# Nanobody replacements against ribosomal protein uL29

The target was large ribosomal subunit protein uL29 from an Armatimonadota bacterium, possibly one domain of it: MSNKSIRALREKSDVELEQALQSAREALYRHRSDQALRRLEDPNAISKRRKEIARILTLQRERQLAKEQS

The starting binder was a 123-residue nanobody (VHH): QVQLVESGGGLVQAGGSLRLSCAASGRTSSTYYMAWFRQAPGKEREFVAAVDSYGNTYYADSVKGRFTISRDNAKNTVFLQMNSLKPEDTAVYYCAASFSVLGPRSLEDYDYWGQGTQVTVSS

Here is the predicted structure of the unmutated complex.
Amino acid sequence: MSNKSIRALREKSDVELEQALQSAREALYRHRSDQALRRLEDPNAISKRRKEIARILTLQRERQLAKEQS
Amino acid sequence: QVQLVESGGGLVQAGGSLRLSCAASGRTSSTYYMAWFRQAPGKEREFVAAVDSYGNTYYADSVKGRFTISRDNAKNTVFLQMNSLKPEDTAVYYCAASFSVLGPRSLEDYDYWGQGTQVTVSS
């Protein structure tokens, strides 16, 4: 994952982050279903979505803590 | 697997307009970004515009106000309306799609690419 991609994630609004989180969770579910049916073409797809979800959750937590401290 | 086919390229005079289309087929329901990139001879492929599955749009500074990206999720098609074309817009335009929710501007985040369509803007 590039530094530009990480910066772009941090530039998302709270609404955009929630949209991204929901989309990443839906994609993860579909990738797992595809893997079970032996239709998953990218062997790293599940790992990629899990990392993306984790980064979004961390960023949301950081923003929540910042709001509580202000 | 997602397959992308671009159309709508051609030769146009400066000041003119073109509309590019990109038809997606295959397992398209999980794609988050669809985007246009372009590559001029001797240059690196560069970001032009993107749209996410919620309709949020993103543009390179060089095309803001002149280009409009739109997406028809029912038809799995993305469009690039290019107005006020300039000779520096001359390039091969590539459609791209990604499952990733990471930044729309980086080439490395896009999983699927079309073969490209030539746009030539004469002075």
């Amino acid at each position: 994952m590039s530094n530009k991609s990480i910066r772009a994630l941090r530039e998302k609004s709270d609404v955009e982050l929630e949209q991204a989180l929901q989309s990443a969770r839906e994609a993860l579910y579909r990738h797992r279903s595809d893997q079970a049916l032996r239709r998953l073409e990218d062997p790293n797809a599940i790992s990629k979505r899990r990392k993306e979800i984790a980064r979004i959750l961390t960023l949301q937590r950081e923003r929540q803590l910042a709001k509580e401290q202000s | 697997q997602v397959q992308l086919v671009e159309s709508g390229g051609g030769l146009v005079q400066a000041g003119g307009s073109l509309r590019l289309s990109c038809a997606a087929s295959g397992r398209t329901s999980s794609t988050y970004y669809m985007a246009w990139f372009r590559q001029a001879p001797g240059k690196e492929r560069e970001f032009v515009a993107a749209v996410d599955s919620y309709g949020n749009t993103y543009y390179a500074d060089s095309v803001k106000g002149r280009f409009t990206i739109s997406r028809d999720n029912a038809k799995n098609t993305v469009f690039l309306q290019m107005n006020s074309l300039k000779p520096e817009d001359t390039a091969v335009y590539y459609c791209a799609a990604s499952f990733s929710v990471l930044g729309p501007r980086s080439l490395e985040d896009y999983d699927y690419w079309g073969q490209g369509t030539q746009v030539t803007v004469s002075s």

Residues are numbered sequentially along each chain, not by an antibody scheme. Every structure and outcome here was computed, and none was measured.

The site was mostly helical, with loops at its edges. The binder's CDR1 lay along target Ala20 to Asp34 and also reached Lys12, while CDR2 met target Gln19. CDR3 spanned the target's N-terminal residues, Ala20, Ala24, His31 and Glu52. Each mutant was built from the working design, the best one at that point.

## Ser100Gln

Binder Ser100, in CDR3, made a hydrogen bond to target Glu52. Against the starting design, the Gln mutant was predicted to bind more weakly and was dropped.

Gln100 only grazed target Arg49 and Glu52. The short serine probably placed its donor at the right distance from the carboxylate, which a longer side chain could overshoot.

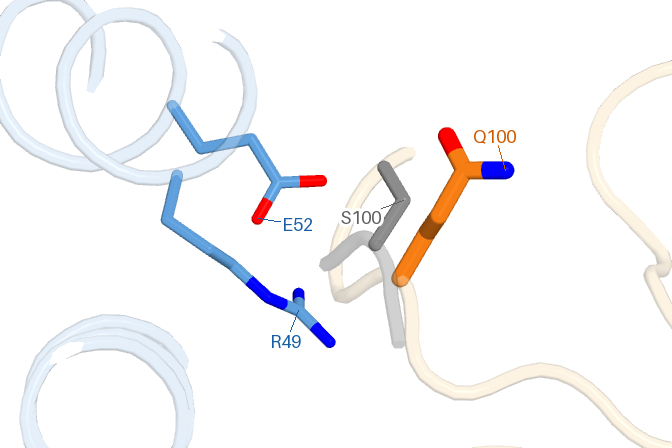
Ser100Gln beside target Arg49 and Glu52, with the old side chain gray, the new one orange and target residues blue. Only one of the repeated predictions is pictured each time, with dashes for its possible hydrogen bonds; the text follows the consensus of the predictions, so the two can differ.

## Leu102Ala/Ser106Gln

In CDR3, Leu102 rested against target Met1, Ser5 and Glu52, and Ser106 hydrogen-bonded to target Ser2. The pair was predicted to give a better binder and became the working design.

Ala102 settled against target Ser5 and Leu9, and Gln106 against Lys4. Binder Val101 gained a backbone hydrogen bond to target Lys12, although binder Tyr32 lost touch with Ala20. A smaller residue at 102 may have let the loop sit closer, but neither replacement was tested alone.

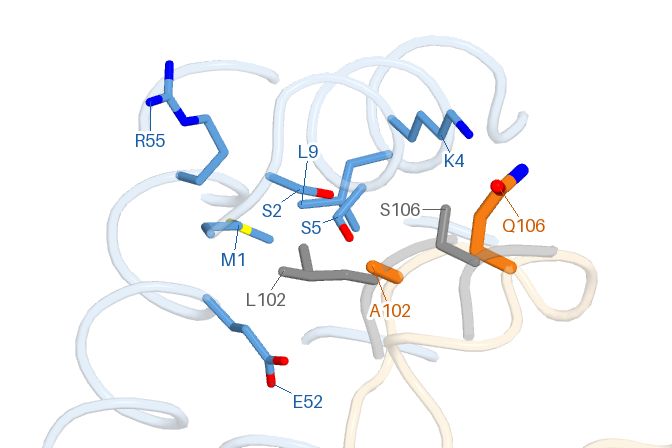
Leu102Ala/Ser106Gln with target residues including Met1, Ser2, Lys4, Ser5, Leu9 and Glu52.

## Ser100His/Gly103Val

Ser100 still bonded to target Glu52, while Gly103, also in CDR3, brushed target Ala8 and Lys12. The replacements made the modelled binding far looser and were discarded.

The complex could not be placed reliably, so no new contacts could be read. Histidine may have been too large for position 100, and valine may have denied the loop a backbone shape open to glycine.

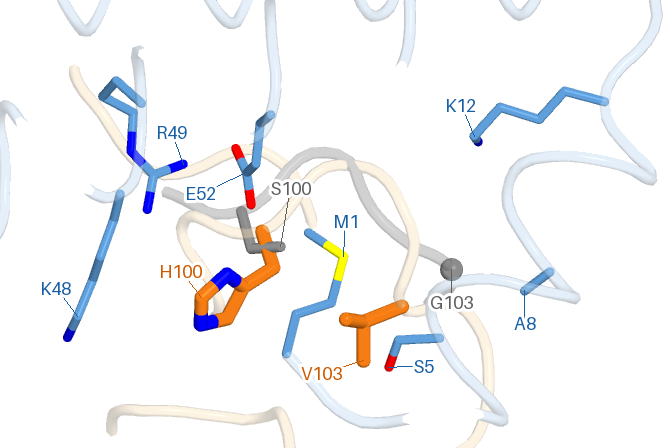
Ser100His/Gly103Val with target residues including Ala8, Lys12, Arg49 and Glu52.

## Tyr54Phe/Val101Pro

Tyr54, in CDR2, lay against target Gln19 and hydrogen-bonded to Gln22. Val101, in CDR3, touched target Ala20, Ala24 and Glu52 and bonded to Lys12 through its backbone. This mutant was predicted to bind far more weakly than the working design, which stayed.

Again no trustworthy binding geometry emerged. Proline restricts the backbone and lacks an amide hydrogen, so it could have disrupted a loop segment that met the target closely. The loss of the tyrosine hydroxyl was not separated from that effect.

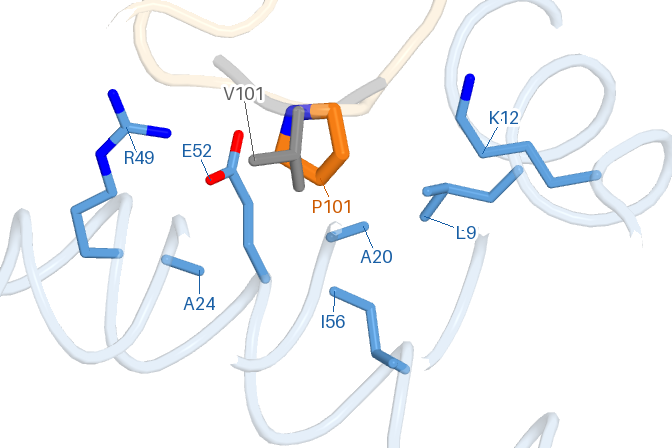
Val101Pro with target residues including Lys12, Ala20, Ala24 and Glu52.

## Thr31Ile

Thr31, in CDR1, had no consistent contact with the target. Isoleucine was predicted to leave the nanobody a better binder and was carried forward.

Ile31 made no lasting contact either, but nearby binder Ser29 gained packing against target Arg30. The replacement may have adjusted the shape of CDR1, though the contacts did not establish a cause.

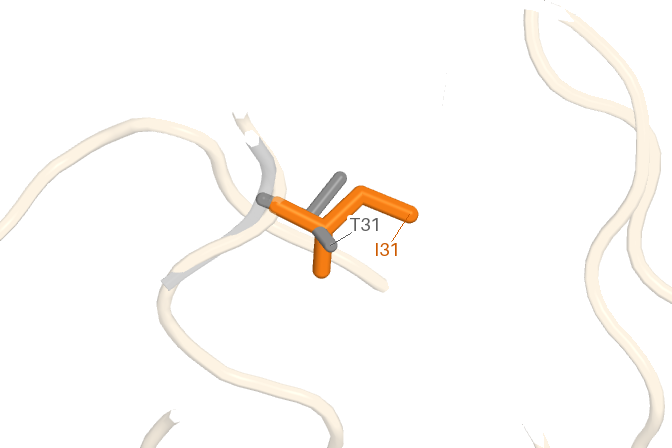
Thr31Ile, with no target residue near enough to be drawn.

## Asn56His/Ala102Gly

Asn56, in CDR2, hydrogen-bonded to target Gln19. Ala102 touched target Ser5 and Leu9 and shared a backbone hydrogen bond with Leu9. The pair loosened the computed binding and was not kept.

His56 retained the Gln19 bond and touched target Glu16, while Gly102 made only glancing contacts. Binder Val101 gained a backbone bond to Glu52, but binder Ser29 and Tyr58 lost their bonds to Arg30 and Glu16. Removing the alanine methyl may have cost packing and rigidity, although histidine could also explain the decline.

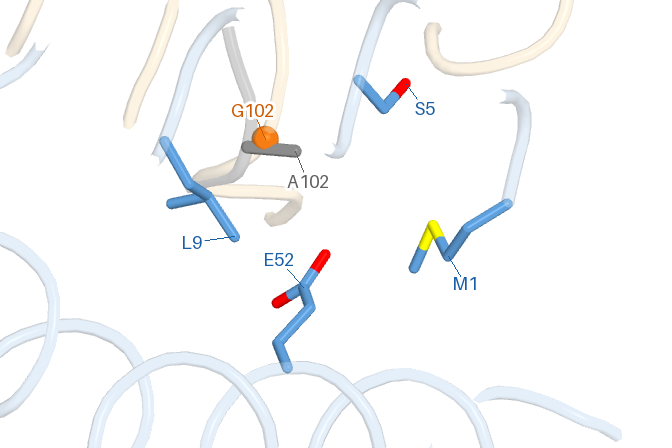
Ala102Gly with target Met1, Ser5, Leu9 and Glu52.

## Tyr54Thr

The ring of binder Tyr54 lay against target Gln19. Compared with the working design, the Thr mutant was predicted to bind more weakly, so tyrosine stayed.

Thr54 still touched Gln19 and added a hydrogen bond to it, while binder Tyr58 lost its bond to target Glu16. The new bond apparently did not make up for the broad surface of a ring.

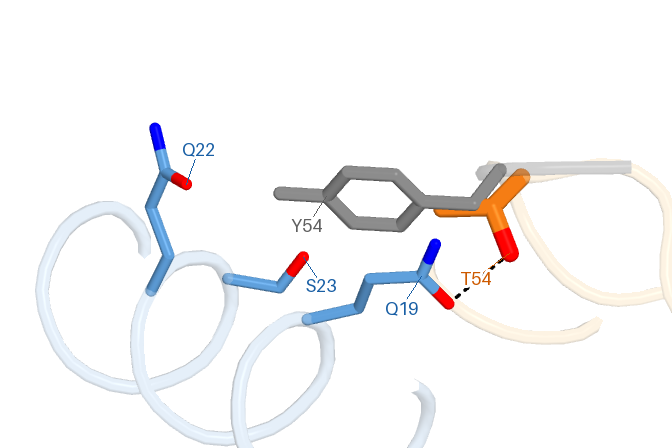
Tyr54Thr with target Gln19, Gln22 and Ser23.

## Tyr33Leu/Tyr54Ser

Tyr33, in CDR1, hydrogen-bonded to target Lys12, and Tyr54 covered target Gln19. These replacements were predicted to leave a far poorer binder and were dropped.

Leu33 had no stable contact, while Ser54 still touched Gln19. Binder Tyr32 picked up a bond to Lys12, but binder Ser29 lost its hold on Arg30 and Tyr58 its bond to Glu16. Leucine cannot accept a hydrogen bond from lysine through its side chain, and serine offers little surface, so both may have contributed.

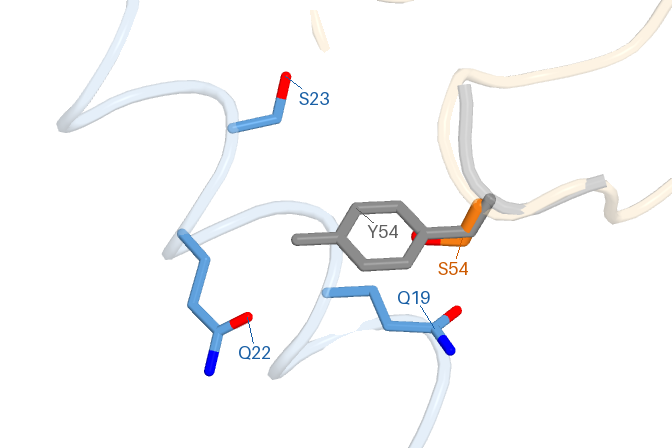
Tyr54Ser with target Gln19, Gln22 and Ser23.

## Ser30Val/Tyr112Asn

Ser30, in CDR1, only skimmed target Ala27, Arg30 and His31. Tyr112, in CDR3, had no regular target partner. The modelled binding came out neither tighter nor looser, and the working design stayed.

Val30 made fuller contact with all three residues, but binder Ser29 lost its backbone bond to Arg30. Asn112 remained unengaged. The added packing and the lost bond may have cancelled out.

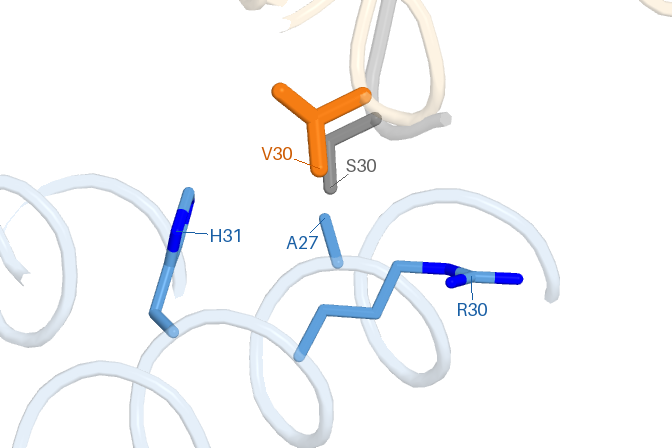
Ser30Val with target Ala27, Arg30 and His31.

## Tyr33Asn/Ser100Leu

Binder Tyr33 and Ser100 hydrogen-bonded to target Lys12 and Glu52, respectively. The mutant was predicted to bind far more weakly than the working design and was set aside.

Asn33 made no dependable contact, and Leu100 lay against target Lys48 and Glu52 without the bond. Binder Tyr58 switched from Glu16 to Lys12, and Val101 left Ala24. New contacts from binder Tyr54 to the Gln19 backbone and from Phe99 to Ala45 did not compensate. Asparagine was probably too short to reach Lys12, and leucine put a nonpolar group beside a carboxylate.

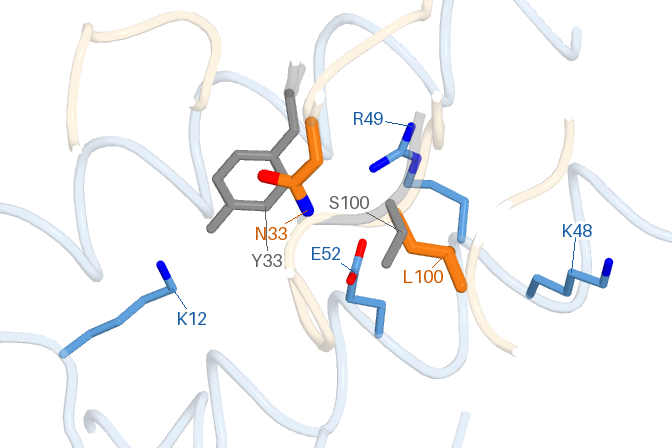
Tyr33Asn/Ser100Leu with target Lys12, Lys48, Arg49 and Glu52.

## Ser30Tyr/Tyr54His

Binder Ser30 made only light contact with target Ala27, Arg30 and His31, and Tyr54 rested on Gln19. The pair was predicted to give a better binder and became the working design.

Tyr30 lay across all three residues and hydrogen-bonded to the target's Arg30 backbone, His31 and Asp34. His54 kept the Gln19 packing and bonded to the Gln19 backbone and Ser23. Binder Ser29 lost its packing against Arg30. A ring with a polar tip seemed well suited to the mixed surface opposite position 30, though neither replacement was isolated.

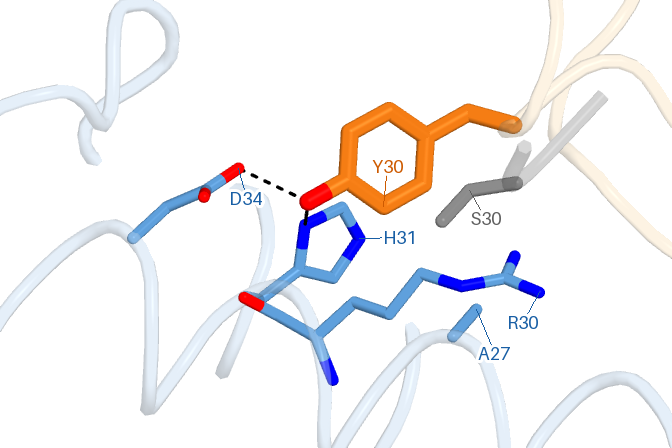
Ser30Tyr with target Ala27, Arg30, His31 and Asp34.

## His54Gln

Binder His54 touched target Gln19 and bonded to its backbone and to Ser23. Glutamine loosened the predicted binding and was not kept.

Gln54 still touched Gln19 but made neither bond, and binder Tyr30 lost contact with target Ala27. A flexible amide was probably a poor substitute for a flat, rigid ring.

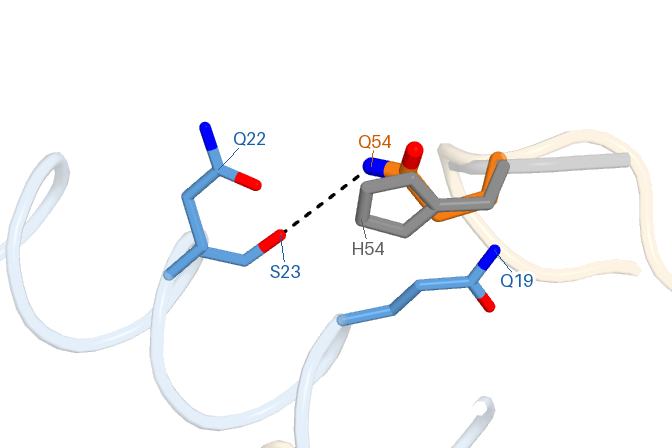
His54Gln with target Gln19, Gln22 and Ser23.

## Asn56His

Binder Asn56 hydrogen-bonded to target Gln19. Against the working design, histidine on its own was predicted to bind more weakly, so asparagine stayed.

His56 again kept the bond and added contact with target Glu16, so the contacts did not explain the loss. The result did suggest that Ala102Gly need not have caused the earlier decline of Asn56His/Ala102Gly.

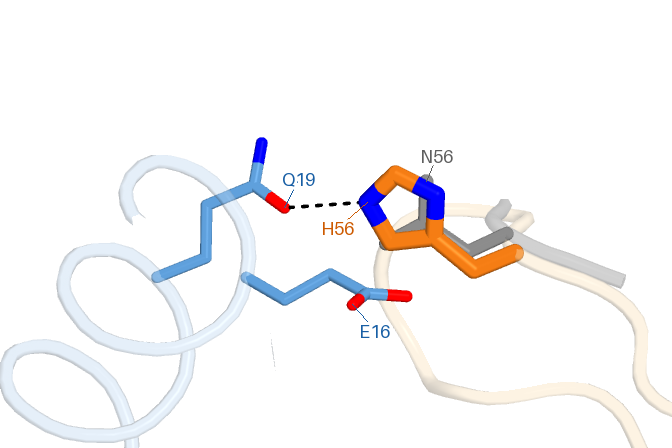
Asn56His with target Glu16 and Gln19.

## Val101Leu/Asp109Ser

Val101 touched target Ala20 and Glu52, with its backbone bonded to Lys12. Asp109, also in CDR3, hydrogen-bonded to target Ser5. The pair was predicted to leave a far poorer binder and was discarded.

Leu101 kept the valine's contacts and added Ala24, and binder Phe99 gained a backbone bond to Arg49. However, Ser109 had no steady partner, binder Ala102 left Leu9, and Gln106 left Lys4. Either the larger leucine or the missing carboxylate could have eased CDR3 away from the target's first helix.

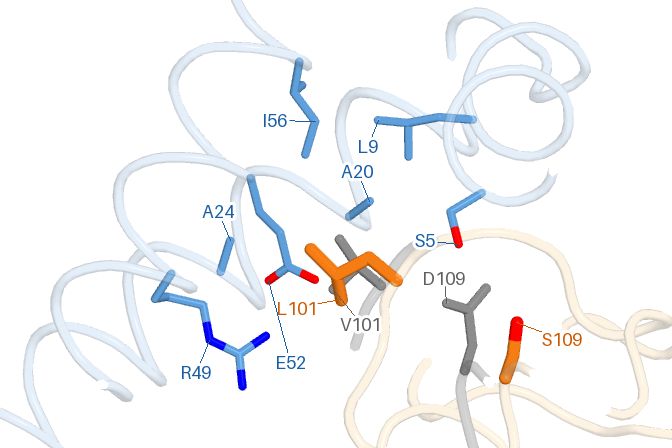
Val101Leu/Asp109Ser with target residues including Ser5, Leu9, Ala20, Ala24 and Glu52.

## His54Phe

Binder His54 combined packing against target Gln19 with bonds to the Gln19 backbone and Ser23. Phenylalanine made the computed binding neither tighter nor looser, and histidine stayed.

Phe54 lay against Gln19 and Gln22 with no hydrogen bonds, suggesting that the ring mattered more than its polarity. In hindsight, this pointed toward proline in the Tyr54Phe/Val101Pro result and toward Tyr30 in the Ser30Tyr/Tyr54His result, without proving either.

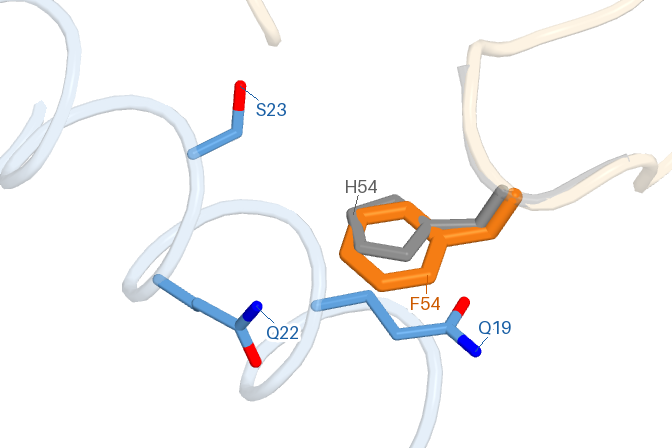
His54Phe with target Gln19, Gln22 and Ser23.

## Asn56Ser/Gln106Met

Binder Asn56 bonded to target Gln19, and Gln106 lay against target Lys4. This mutant was predicted to bind far more weakly than the working design and was dropped.

Ser56 made no persistent contact, Met106 still touched Lys4, and binder Tyr30 lost Ala27. Serine was probably too short to reach Gln19, although a nonpolar methionine beside lysine may have added to the cost.

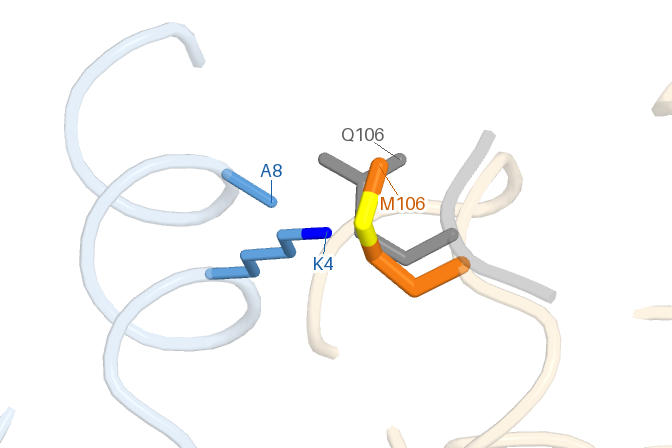
Gln106Met with target Lys4 and Ala8.

## His54Thr

Binder His54 rested on target Gln19, bonded to its backbone and to Ser23. Threonine was predicted to leave a poorer binder and was not adopted.

Thr54 touched and hydrogen-bonded to Gln19, but the Ser23 bond was gone and binder Tyr30 lost target Ala27. As with Tyr54Thr, a small polar residue apparently could not stand in for a ring.

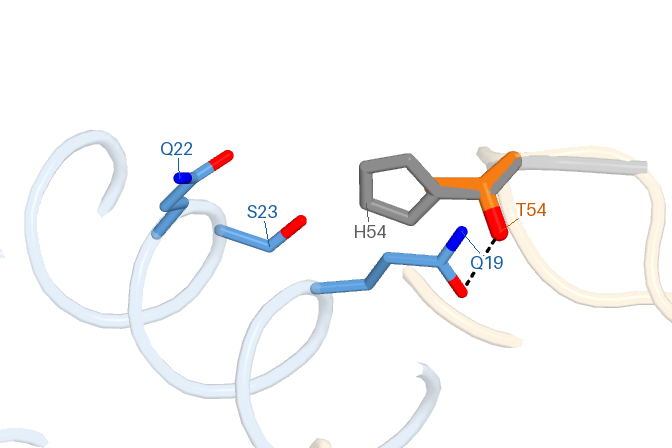
His54Thr with target Gln19, Gln22 and Ser23.

## The final design and what uL29 wants

The best design carried Ser30Tyr/Thr31Ile/Tyr54His/Leu102Ala/Ser106Gln: QVQLVESGGGLVQAGGSLRLSCAASGRTSYIYYMAWFRQAPGKEREFVAAVDSHGNTYYADSVKGRFTISRDNAKNTVFLQMNSLKPEDTAVYYCAASFSVAGPRQLEDYDYWGQGTQVTVSS

Its interface was modelled with confidence, and it was predicted to bind far better than the starting nanobody.

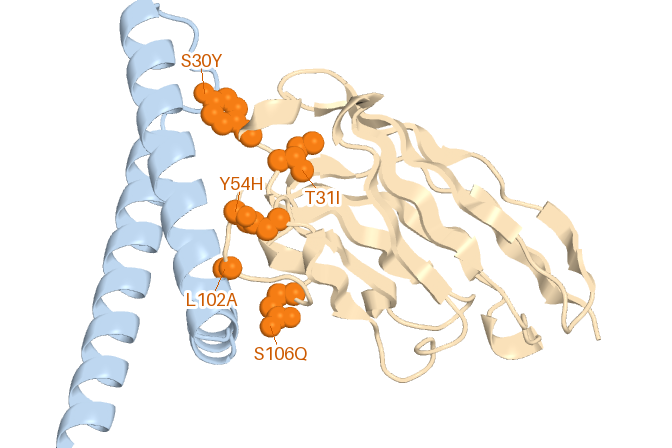
The final complex, with the target pale blue, the binder pale orange and side chains that differ from the start as orange spheres.

In CDR1, the predictions favored Tyr30 across target Ala27, Arg30, His31 and Asp34, with isoleucine at 31 despite its lack of direct contact. They also favored keeping Tyr33 for target Lys12, though it was only changed in pairs. In CDR2, they favored an aromatic ring at 54 against target Gln19, with histidine and phenylalanine about equal, and asparagine at 56.

In CDR3, they favored compact residues: Ser100 bonded to target Glu52, Val101 against Ala20 and Glu52, and Ala102 against Ser5 and Leu9. Gln106 and Asp109 held target Lys4 and Ser5. Apart from position 100, this evidence came entirely from paired replacements.

The predictions argued against larger residues at 100, glutamine or threonine at 54, and histidine at 56, and less directly against proline at 101 or valine at 103. An added contact or hydrogen bond was not enough by itself, since several mutants gained one and were still predicted to bind more weakly.